Fitting an antibody Fv to molybdopterin converting factor

The binder covers a stretch of strands and neighboring loops on subunit 1 of molybdopterin converting factor from Bacillota. Charged side chains dominate one part of this surface, and hydrophobic ones another.

Target sequence: MSDIKVEVRLFAYLRENRGKVLYTNADTIRKVLDELKISDEDAHIILLNGHDADREHSLKDGDVLSIFPQVGGG

Starting Fv: VH: EVQLVESGGGLVQPGKSLKLSCEASGFTFSDSSMHWVRQAPGRGLESVAYISNDGSITKYADAVKGRFTVSRDNAKNLLFLQMNILKSEDTAMYYCARDDSDFTYWGQGTMVTVSS VL: DIQMTQSPSSLPASLGDRVTINCQASQDIFDAVNWYQQKPGKAPKLLIYYADDLADGVPSRFSGSGSGRDSSFTISSLESEDIGSYYCQQDLLSFWTFGPGTKLEIK

Computed backbone of the complex, before any changes:
Amino acid sequence: MSDIKVEVRLFAYLRENRGKVLYTNADTIRKVLDELKISDEDAHIILLNGHDADREHSLKDGDVLSIFPQVGGG
Amino acid sequence: EVQLVESGGGLVQPGKSLKLSCEASGFTFSDSSMHWVRQAPGRGLESVAYISNDGSITKYADAVKGRFTVSRDNAKNLLFLQMNILKSEDTAMYYCARDDSDFTYWGQGTMVTVSS
Amino acid sequence: DIQMTQSPSSLPASLGDRVTINCQASQDIFDAVNWYQQKPGKAPKLLIYYADDLADGVPSRFSGSGSGRDSSFTISSLESEDIGSYYCQQDLLSFWTFGPGTKLEIK
Repeated sequence: MSDIKVEVRLFAYLRENRGKVLYTNADTIRKVLDELKISDEDAHIILLNGHDADREHSLKDGDVLSIFPQVGGG
Repeated sequence: EVQLVESGGGLVQPGKSLKLSCEASGFTFSDSSMHWVRQAPGRGLESVAYISNDGSITKYADAVKGRFTVSRDNAKNLLFLQMNILKSEDTAMYYCARDDSDFTYWGQGTMVTVSS
Repeated sequence: DIQMTQSPSSLPASLGDRVTINCQASQDIFDAVNWYQQKPGKAPKLLIYYADDLADGVPSRFSGSGSGRDSSFTISSLESEDIGSYYCQQDLLSFWTFGPGTKLEIK
């Protein structure tokens, strides 16, 4: 498999038992969600390098993935 | 408890080099991404450098690219900033900071003065 | 890079005033904004994370809000210990950027 490294930044309750910043070698967003056991419902907003991305999108070395759950109050 | 202690600051002449250190304790340093942030006297906060948990990814402010190098020694819980070709505009308090928890933790800083 | 702007740059206020500081990002950062207080001679102190969550031990007179590009920070009733500088910071990407700061002063 590829020798890529992707930074994953988690927000709100997604951080519980996972941490704020993680690193992975997964080469698609779908694989990241599977690896972290984050459901499609819980991965409400997905940003790749600050921009909206499809869950099936490919990942490259040095990419930054930011994942937000459904909006809470506030 | 999380502690970050910067050292290595001082008075240096323009064009010279200086290496800062940040000693970390109270957390698993090798799991954390780290930051250097500086503040010139009377001025605001400016990010200088970022380094991933294992050091494989680094990022720099444009003003320091090619002159500064961030590195880490995870066996010794140390973060470094090698500063080359120092300029008067690099005069600042330099802080190290931890990013990988719900709270950002900062050291107390080390002062670098670049003057003739 | 995500650029952050902040207004006002200087804010004279009286004890007991309601104080509001605004921050704007160059792109949508959702709720990925933090607010710091810095007292003279001290390291910055986190007050608000993710737009509206109070950091541990921070008094309830401090609050924040924000979505998209815009965020704000409010002190409901200014106390003398609140004097200092305040910075917003984007936390969406790995390389941080800060607003230019707001100096809060007694008028």

Numbering runs sequentially along each chain. Binder residues are marked VH or VL, and unmarked residues are the target's. All structures and binding effects here are computed, and none is measured. Each mutant is compared with the baseline, the best design so far.

What happens when CDR-L1 receives VL F30->I and VL D31->L? The pair is predicted to stabilize the complex greatly and becomes the baseline. Isoleucine retains the ring's packing on I45 and F68, while leucine removes a charge beside F68. VL A32 and VL Y50 now reach F68 too. A snugger hydrophobic fit is plausible, though neither mutation can be credited alone.

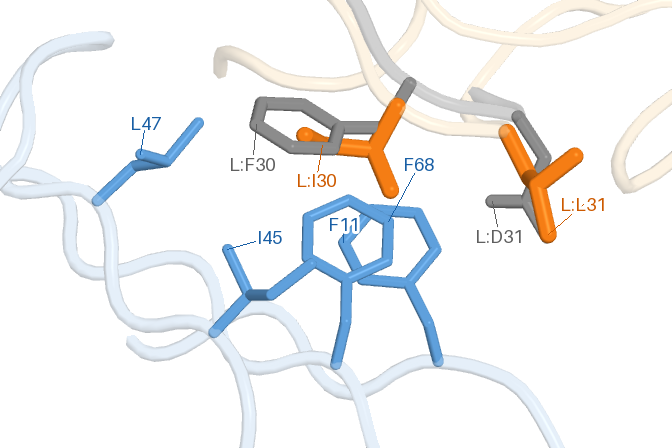
VL F30->I and VL D31->L near F11, I45, L47 and F68, with old side chains gray, new ones orange and target residues blue. Here and below, any dashes link polar atoms that lie close in one sampled model; a bond that most other predictions lack is treated as absent in the text.

How do VH S33->I and VL D91->Q fare? This mutant is a far poorer predicted binder. Neutral glutamine cannot reproduce the aspartate's salt bridge to K20, and isoleucine adds bulk near Y23. The mutant cannot be placed reliably on the target, so either explanation is tentative.

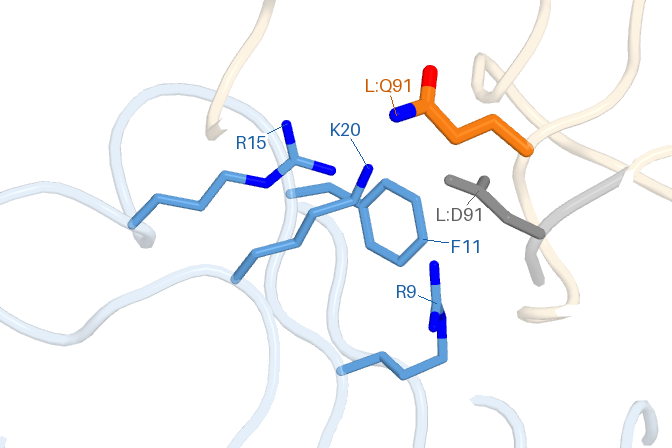
VL D91->Q near R9, F11, R15 and K20.

What does a longer polar side chain, VH S52->Q, do? It is expected to reduce affinity. Glutamine keeps serine's contact with Y23 and adds hydrogen bonds to K5 and E7. However, VH Y50 loses its bond to Y23, and VH D54 and VH I57 stop packing on K5, suggesting that glutamine crowds its neighbors.

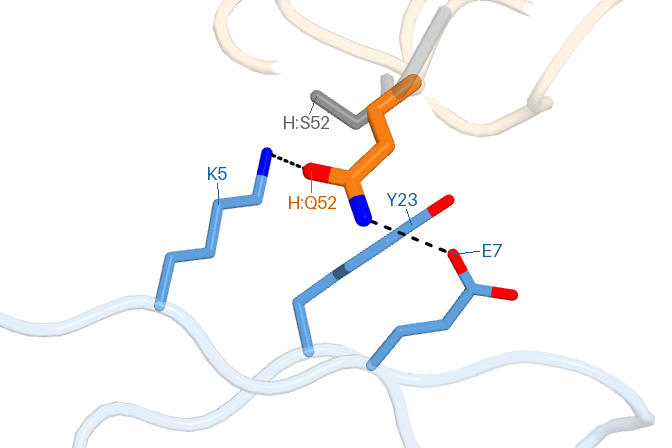
VH S52->Q near K5, E7 and Y23.

What follows from VL D28->G with VL L93->Y? They are predicted to diminish binding sharply. Tyrosine stays against V64 but trades leucine's packing on N49 for a hydrogen bond to the G50 backbone. Glycine gives up a faint contact with L47 and may loosen CDR-L1.

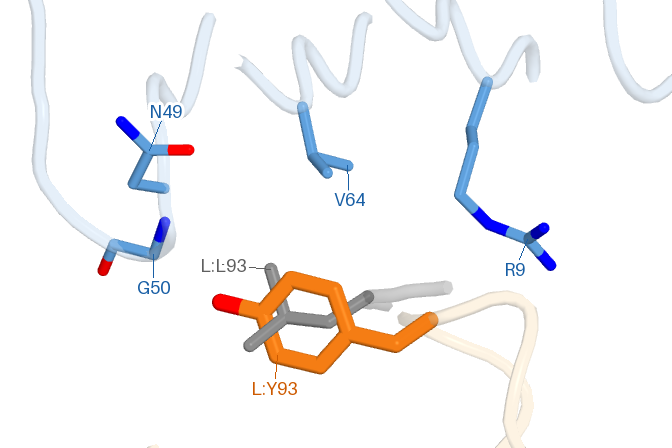
VL L93->Y near R9, N49, G50 and V64.

How does the target receive VH D100->E and VL Q27->D? The result is a much poorer predicted binder. Either acid at VH 100 only grazes K20, whereas shortening VL Q27 to aspartate removes its hydrogen bond to the G50 backbone, the likelier cost.

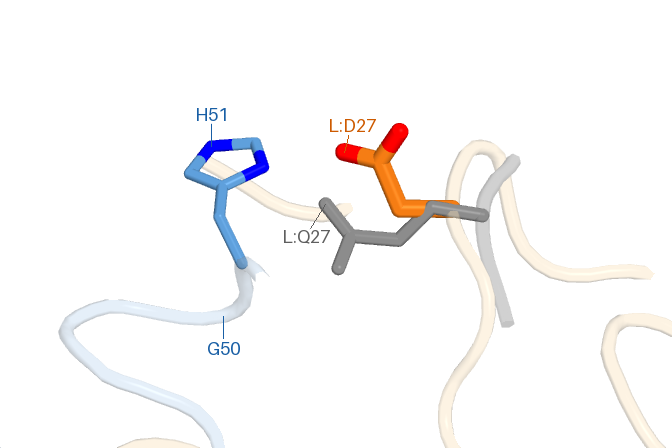
VL Q27->D near G50 and H51.

And VH D102->Y with VL Q27->V? These are predicted to destabilize the complex severely. The aspartate's salt bridge to R15 and the glutamine's bond to G50 both disappear, and neither replacement finds a lasting contact to compensate.

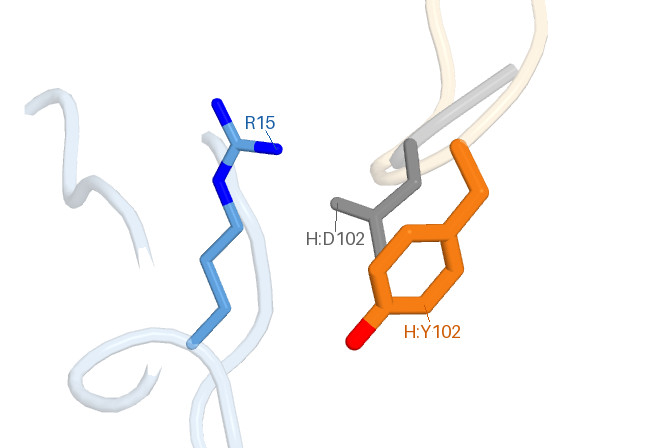
VH D102->Y near R15.

What comes of VH N53->D and VL D52->T? They are expected to enhance affinity, and both enter the baseline. At VH 53, a hydrogen bond to K5 becomes a salt bridge while packing on Y23 persists. Adding a complementary charge with little change in shape probably helps. VL 52 stays off the target throughout, though it could contribute indirectly.

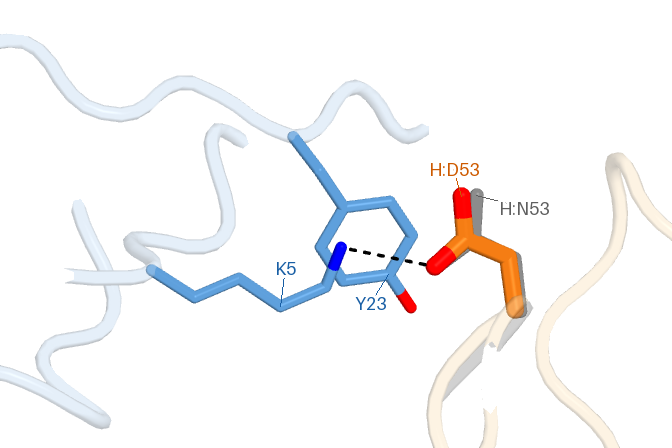
VH N53->D near K5 and Y23.

Does one extra methylene, VH D99->E, matter? It is predicted to boost binding and is carried forward. Glutamate preserves the salt bridges to R9 and K20 and extends its packing from K20 to V21, so reach seems useful here. The gain comes even though VH D102 loses its bridge to R15.

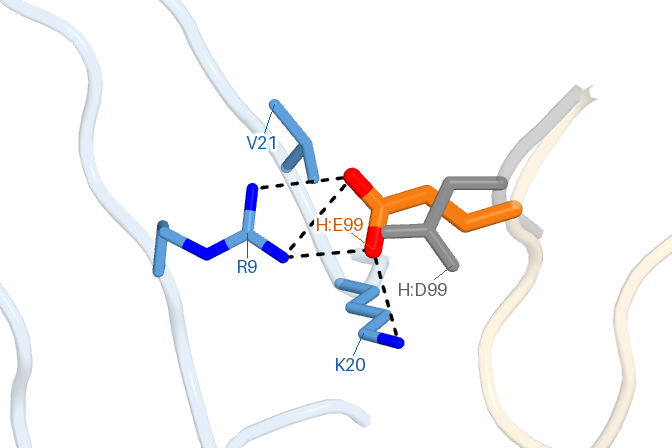
VH D99->E near R9, K20 and V21.

What about VH S56->K with VL L92->N? A large reduction in affinity is expected. Lysine, like serine, merely brushes K5. Asparagine adds a hydrogen bond to S66 but surrenders leucine's packing on L47, S66 and F68, probably a poor exchange on so hydrophobic a patch.

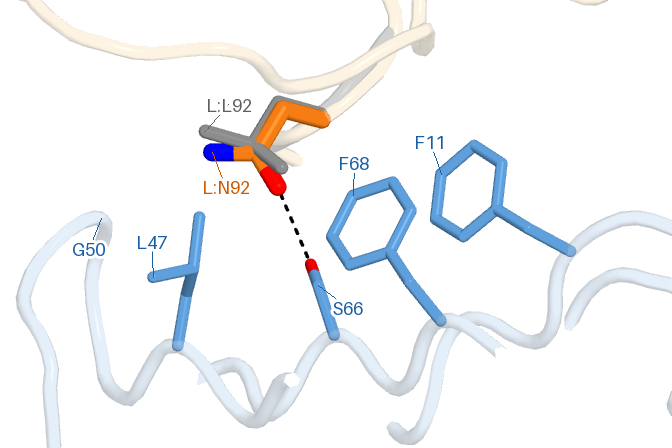
VL L92->N near F11, L47, G50, S66 and F68.

Where do VH S33->N and VL L93->I lead? They give a far poorer predicted binder. Asparagine turns a glancing contact with Y23 into packing and a hydrogen bond, but VH E99 slips off V21. Isoleucine, branched closer to the backbone than leucine, holds V64 and loses N49. Either loss could matter.

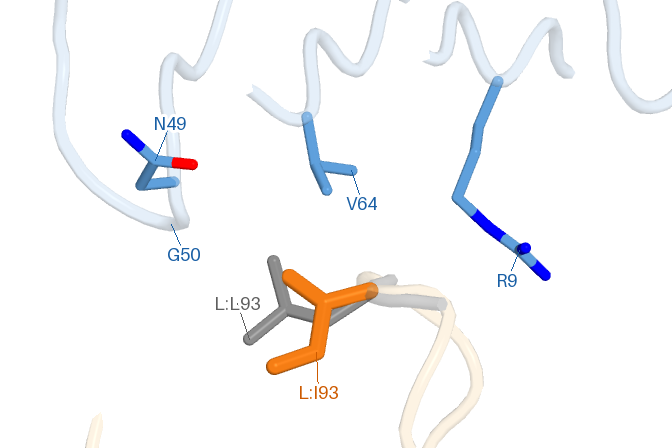
VL L93->I near R9, N49, G50 and V64.

What if a ring gives way to a charge, as in VL Y50->R? The mutation is predicted to destabilize the complex strongly. Tyrosine lies against F11, A12 and F68, while arginine keeps only A12 and approaches the positive R15. Lost aromatic packing and repulsion probably combine.

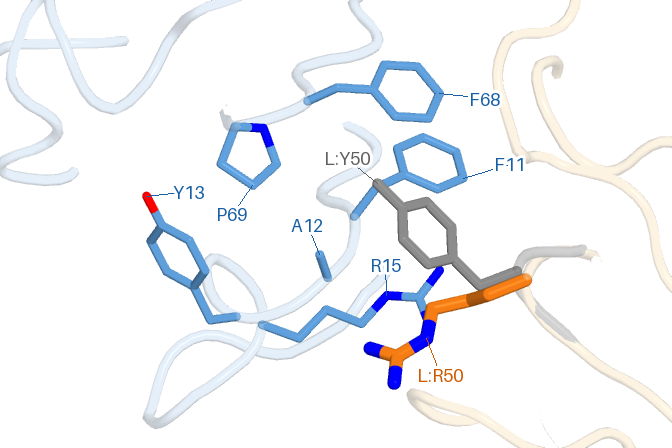
VL Y50->R near F11, A12, Y13, R15, F68 and P69.

How does another acid in CDR-H2, VH I57->D, perform? It is predicted to diminish binding. Isoleucine rests against K5, but aspartate forms no salt bridge there and only skims G62. Lysine has a long hydrocarbon stem, which a nonpolar neighbor at this position may suit better.

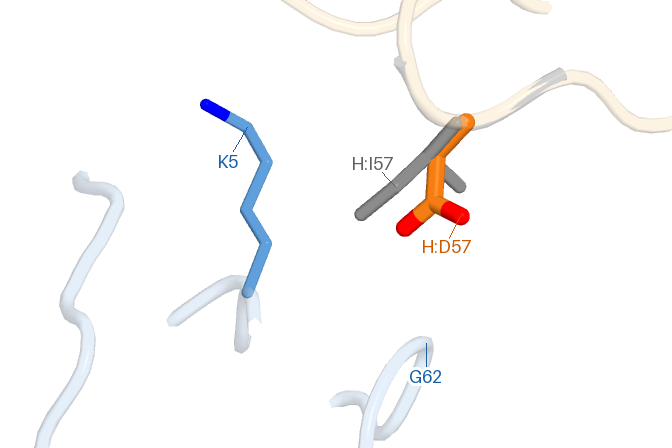
VH I57->D near K5 and G62.

What happens on restoring starting residues with VH E99->D and VL I30->F? The pair is expected to reduce affinity greatly. Aspartate keeps its salt bridges but loses V21, consistent with the value of reach. Phenylalanine meets I45, L47 and F68, just as isoleucine does in this baseline, so the contacts leave its share unexplained.

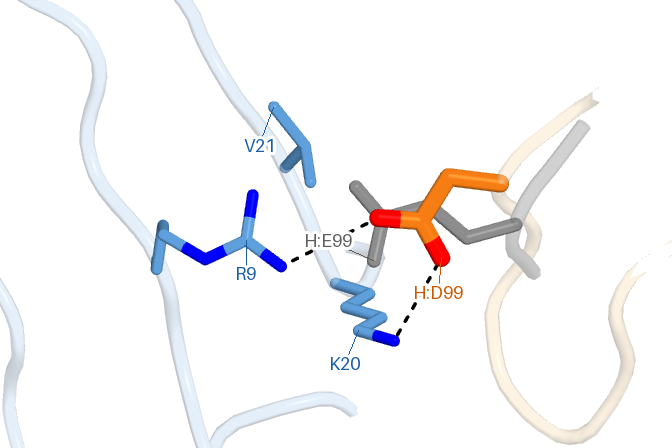
VH E99->D near R9, K20 and V21.

How about VL L31->A and VL L93->Q? Predicted binding diminishes steeply. VL L31 packs on V71 in this baseline, and alanine falls short of it. Glutamine replaces leucine's close fit against N49 and V64 with marginal contacts. Both mutations appear to thin out the packing.

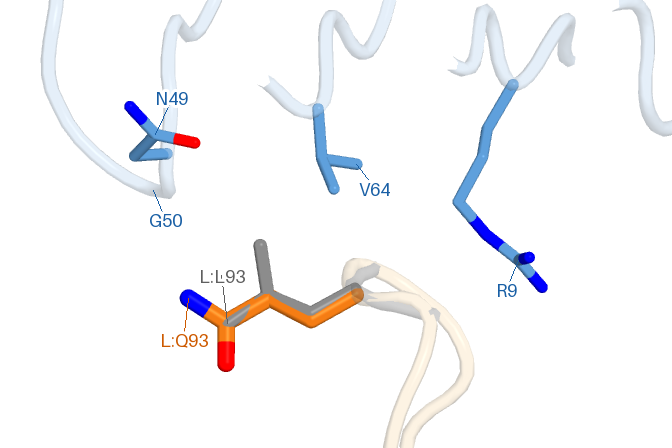
VL L93->Q near R9, N49, G50 and V64.

What do VH S33->P and VH S101->L bring? Expected affinity is about the same, and the baseline stands. Proline settles against V21 and Y23, which serine hardly reaches, while leucine keeps the backbone bond to R15 and adds packing on G19. The contacts do not explain why no gain follows.

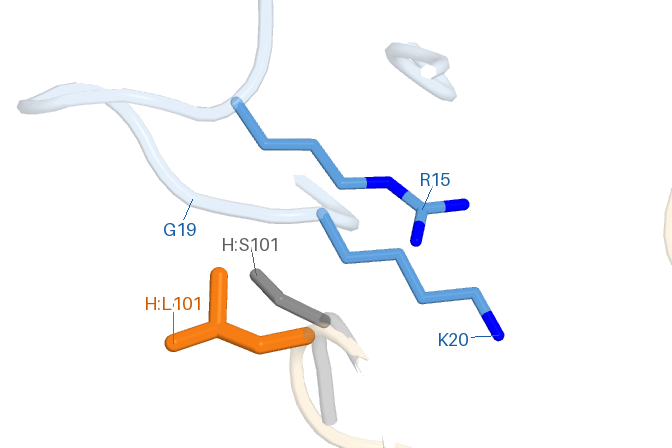
VH S101->L near R15, G19 and K20.

Does a smaller ring, VH Y50->H, change things? Predicted stability is essentially unchanged, so tyrosine stays. Histidine retains the hydrogen bond to E7 but loses packing there and the bond to Y23. New packing by VH S33 on Y23 and VH I57 on G62 may compensate.

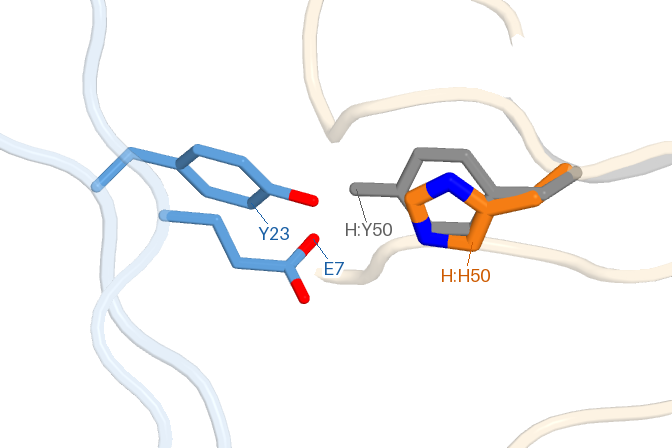
VH Y50->H near E7 and Y23.

And no ring at all, with VH Y50->M? This is a comparable predicted binder and is not adopted. Methionine makes only light contact with E7 and Y23, while VH I57 gains packing on Y23. Tyrosine's hydrogen bonds here therefore seem dispensable.

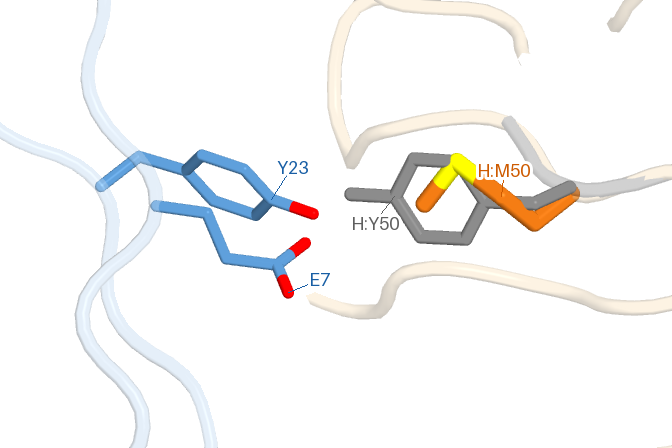
VH Y50->M near E7 and Y23.

How does an aromatic side chain do in CDR-L3, with VL L92->Y? It is predicted to destabilize the complex greatly. Leucine fits against L47, S66 and F68, where tyrosine may be too large. This remains a guess, because the mutant's modelled placement is unreliable.

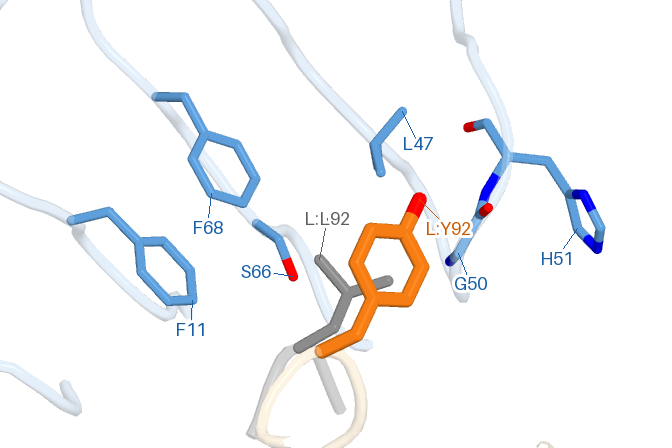
VL L92->Y, laid onto the baseline's pose, near F11, L47, G50, H51, S66 and F68.

The best design overall combines VH N53->D, VH D99->E, VL F30->I, VL D31->L and VL D52->T, and is a far better predicted binder than the starting Fv.

Final Fv: VH: EVQLVESGGGLVQPGKSLKLSCEASGFTFSDSSMHWVRQAPGRGLESVAYISDDGSITKYADAVKGRFTVSRDNAKNLLFLQMNILKSEDTAMYYCAREDSDFTYWGQGTMVTVSS VL: DIQMTQSPSSLPASLGDRVTINCQASQDIILAVNWYQQKPGKAPKLLIYYATDLADGVPSRFSGSGSGRDSSFTISSLESEDIGSYYCQQDLLSFWTFGPGTKLEIK

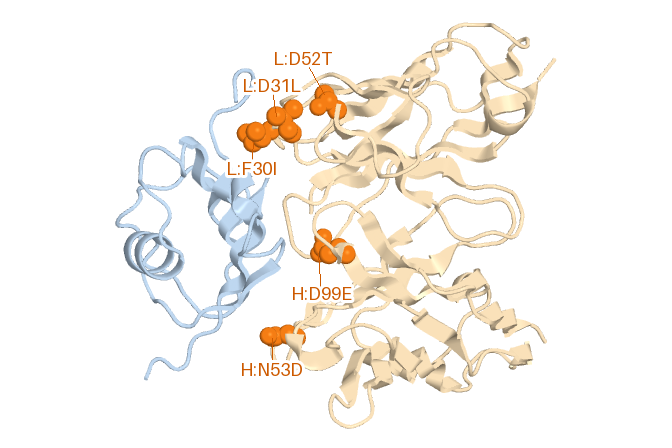
The final complex, with the target pale blue, the binder pale orange and side chains that differ from the start as orange spheres.

What, then, does this target want? Around F11, I45, L47 and F68, the predictions favor nonpolar side chains of fitting size: tyrosine at VL 50, leucine at VL 92, and isoleucine and leucine together at VL 30 and 31. They also favor keeping VL L93 against N49 and V64, VL Q27 bonded to G50, and VL D91 paired with K20, although that evidence comes only from double mutants.

On the charged side, the predictions favor acids placed to form salt bridges: glutamate at VH 99 for R9 and K20, and probably aspartate at VH 53 for K5, with VH 52 left small and VH 57 nonpolar. VH 50 tolerates histidine or methionine. They disfavor a positive charge at VL 50 beside R15, and new hydrogen bonds bought at the expense of existing packing.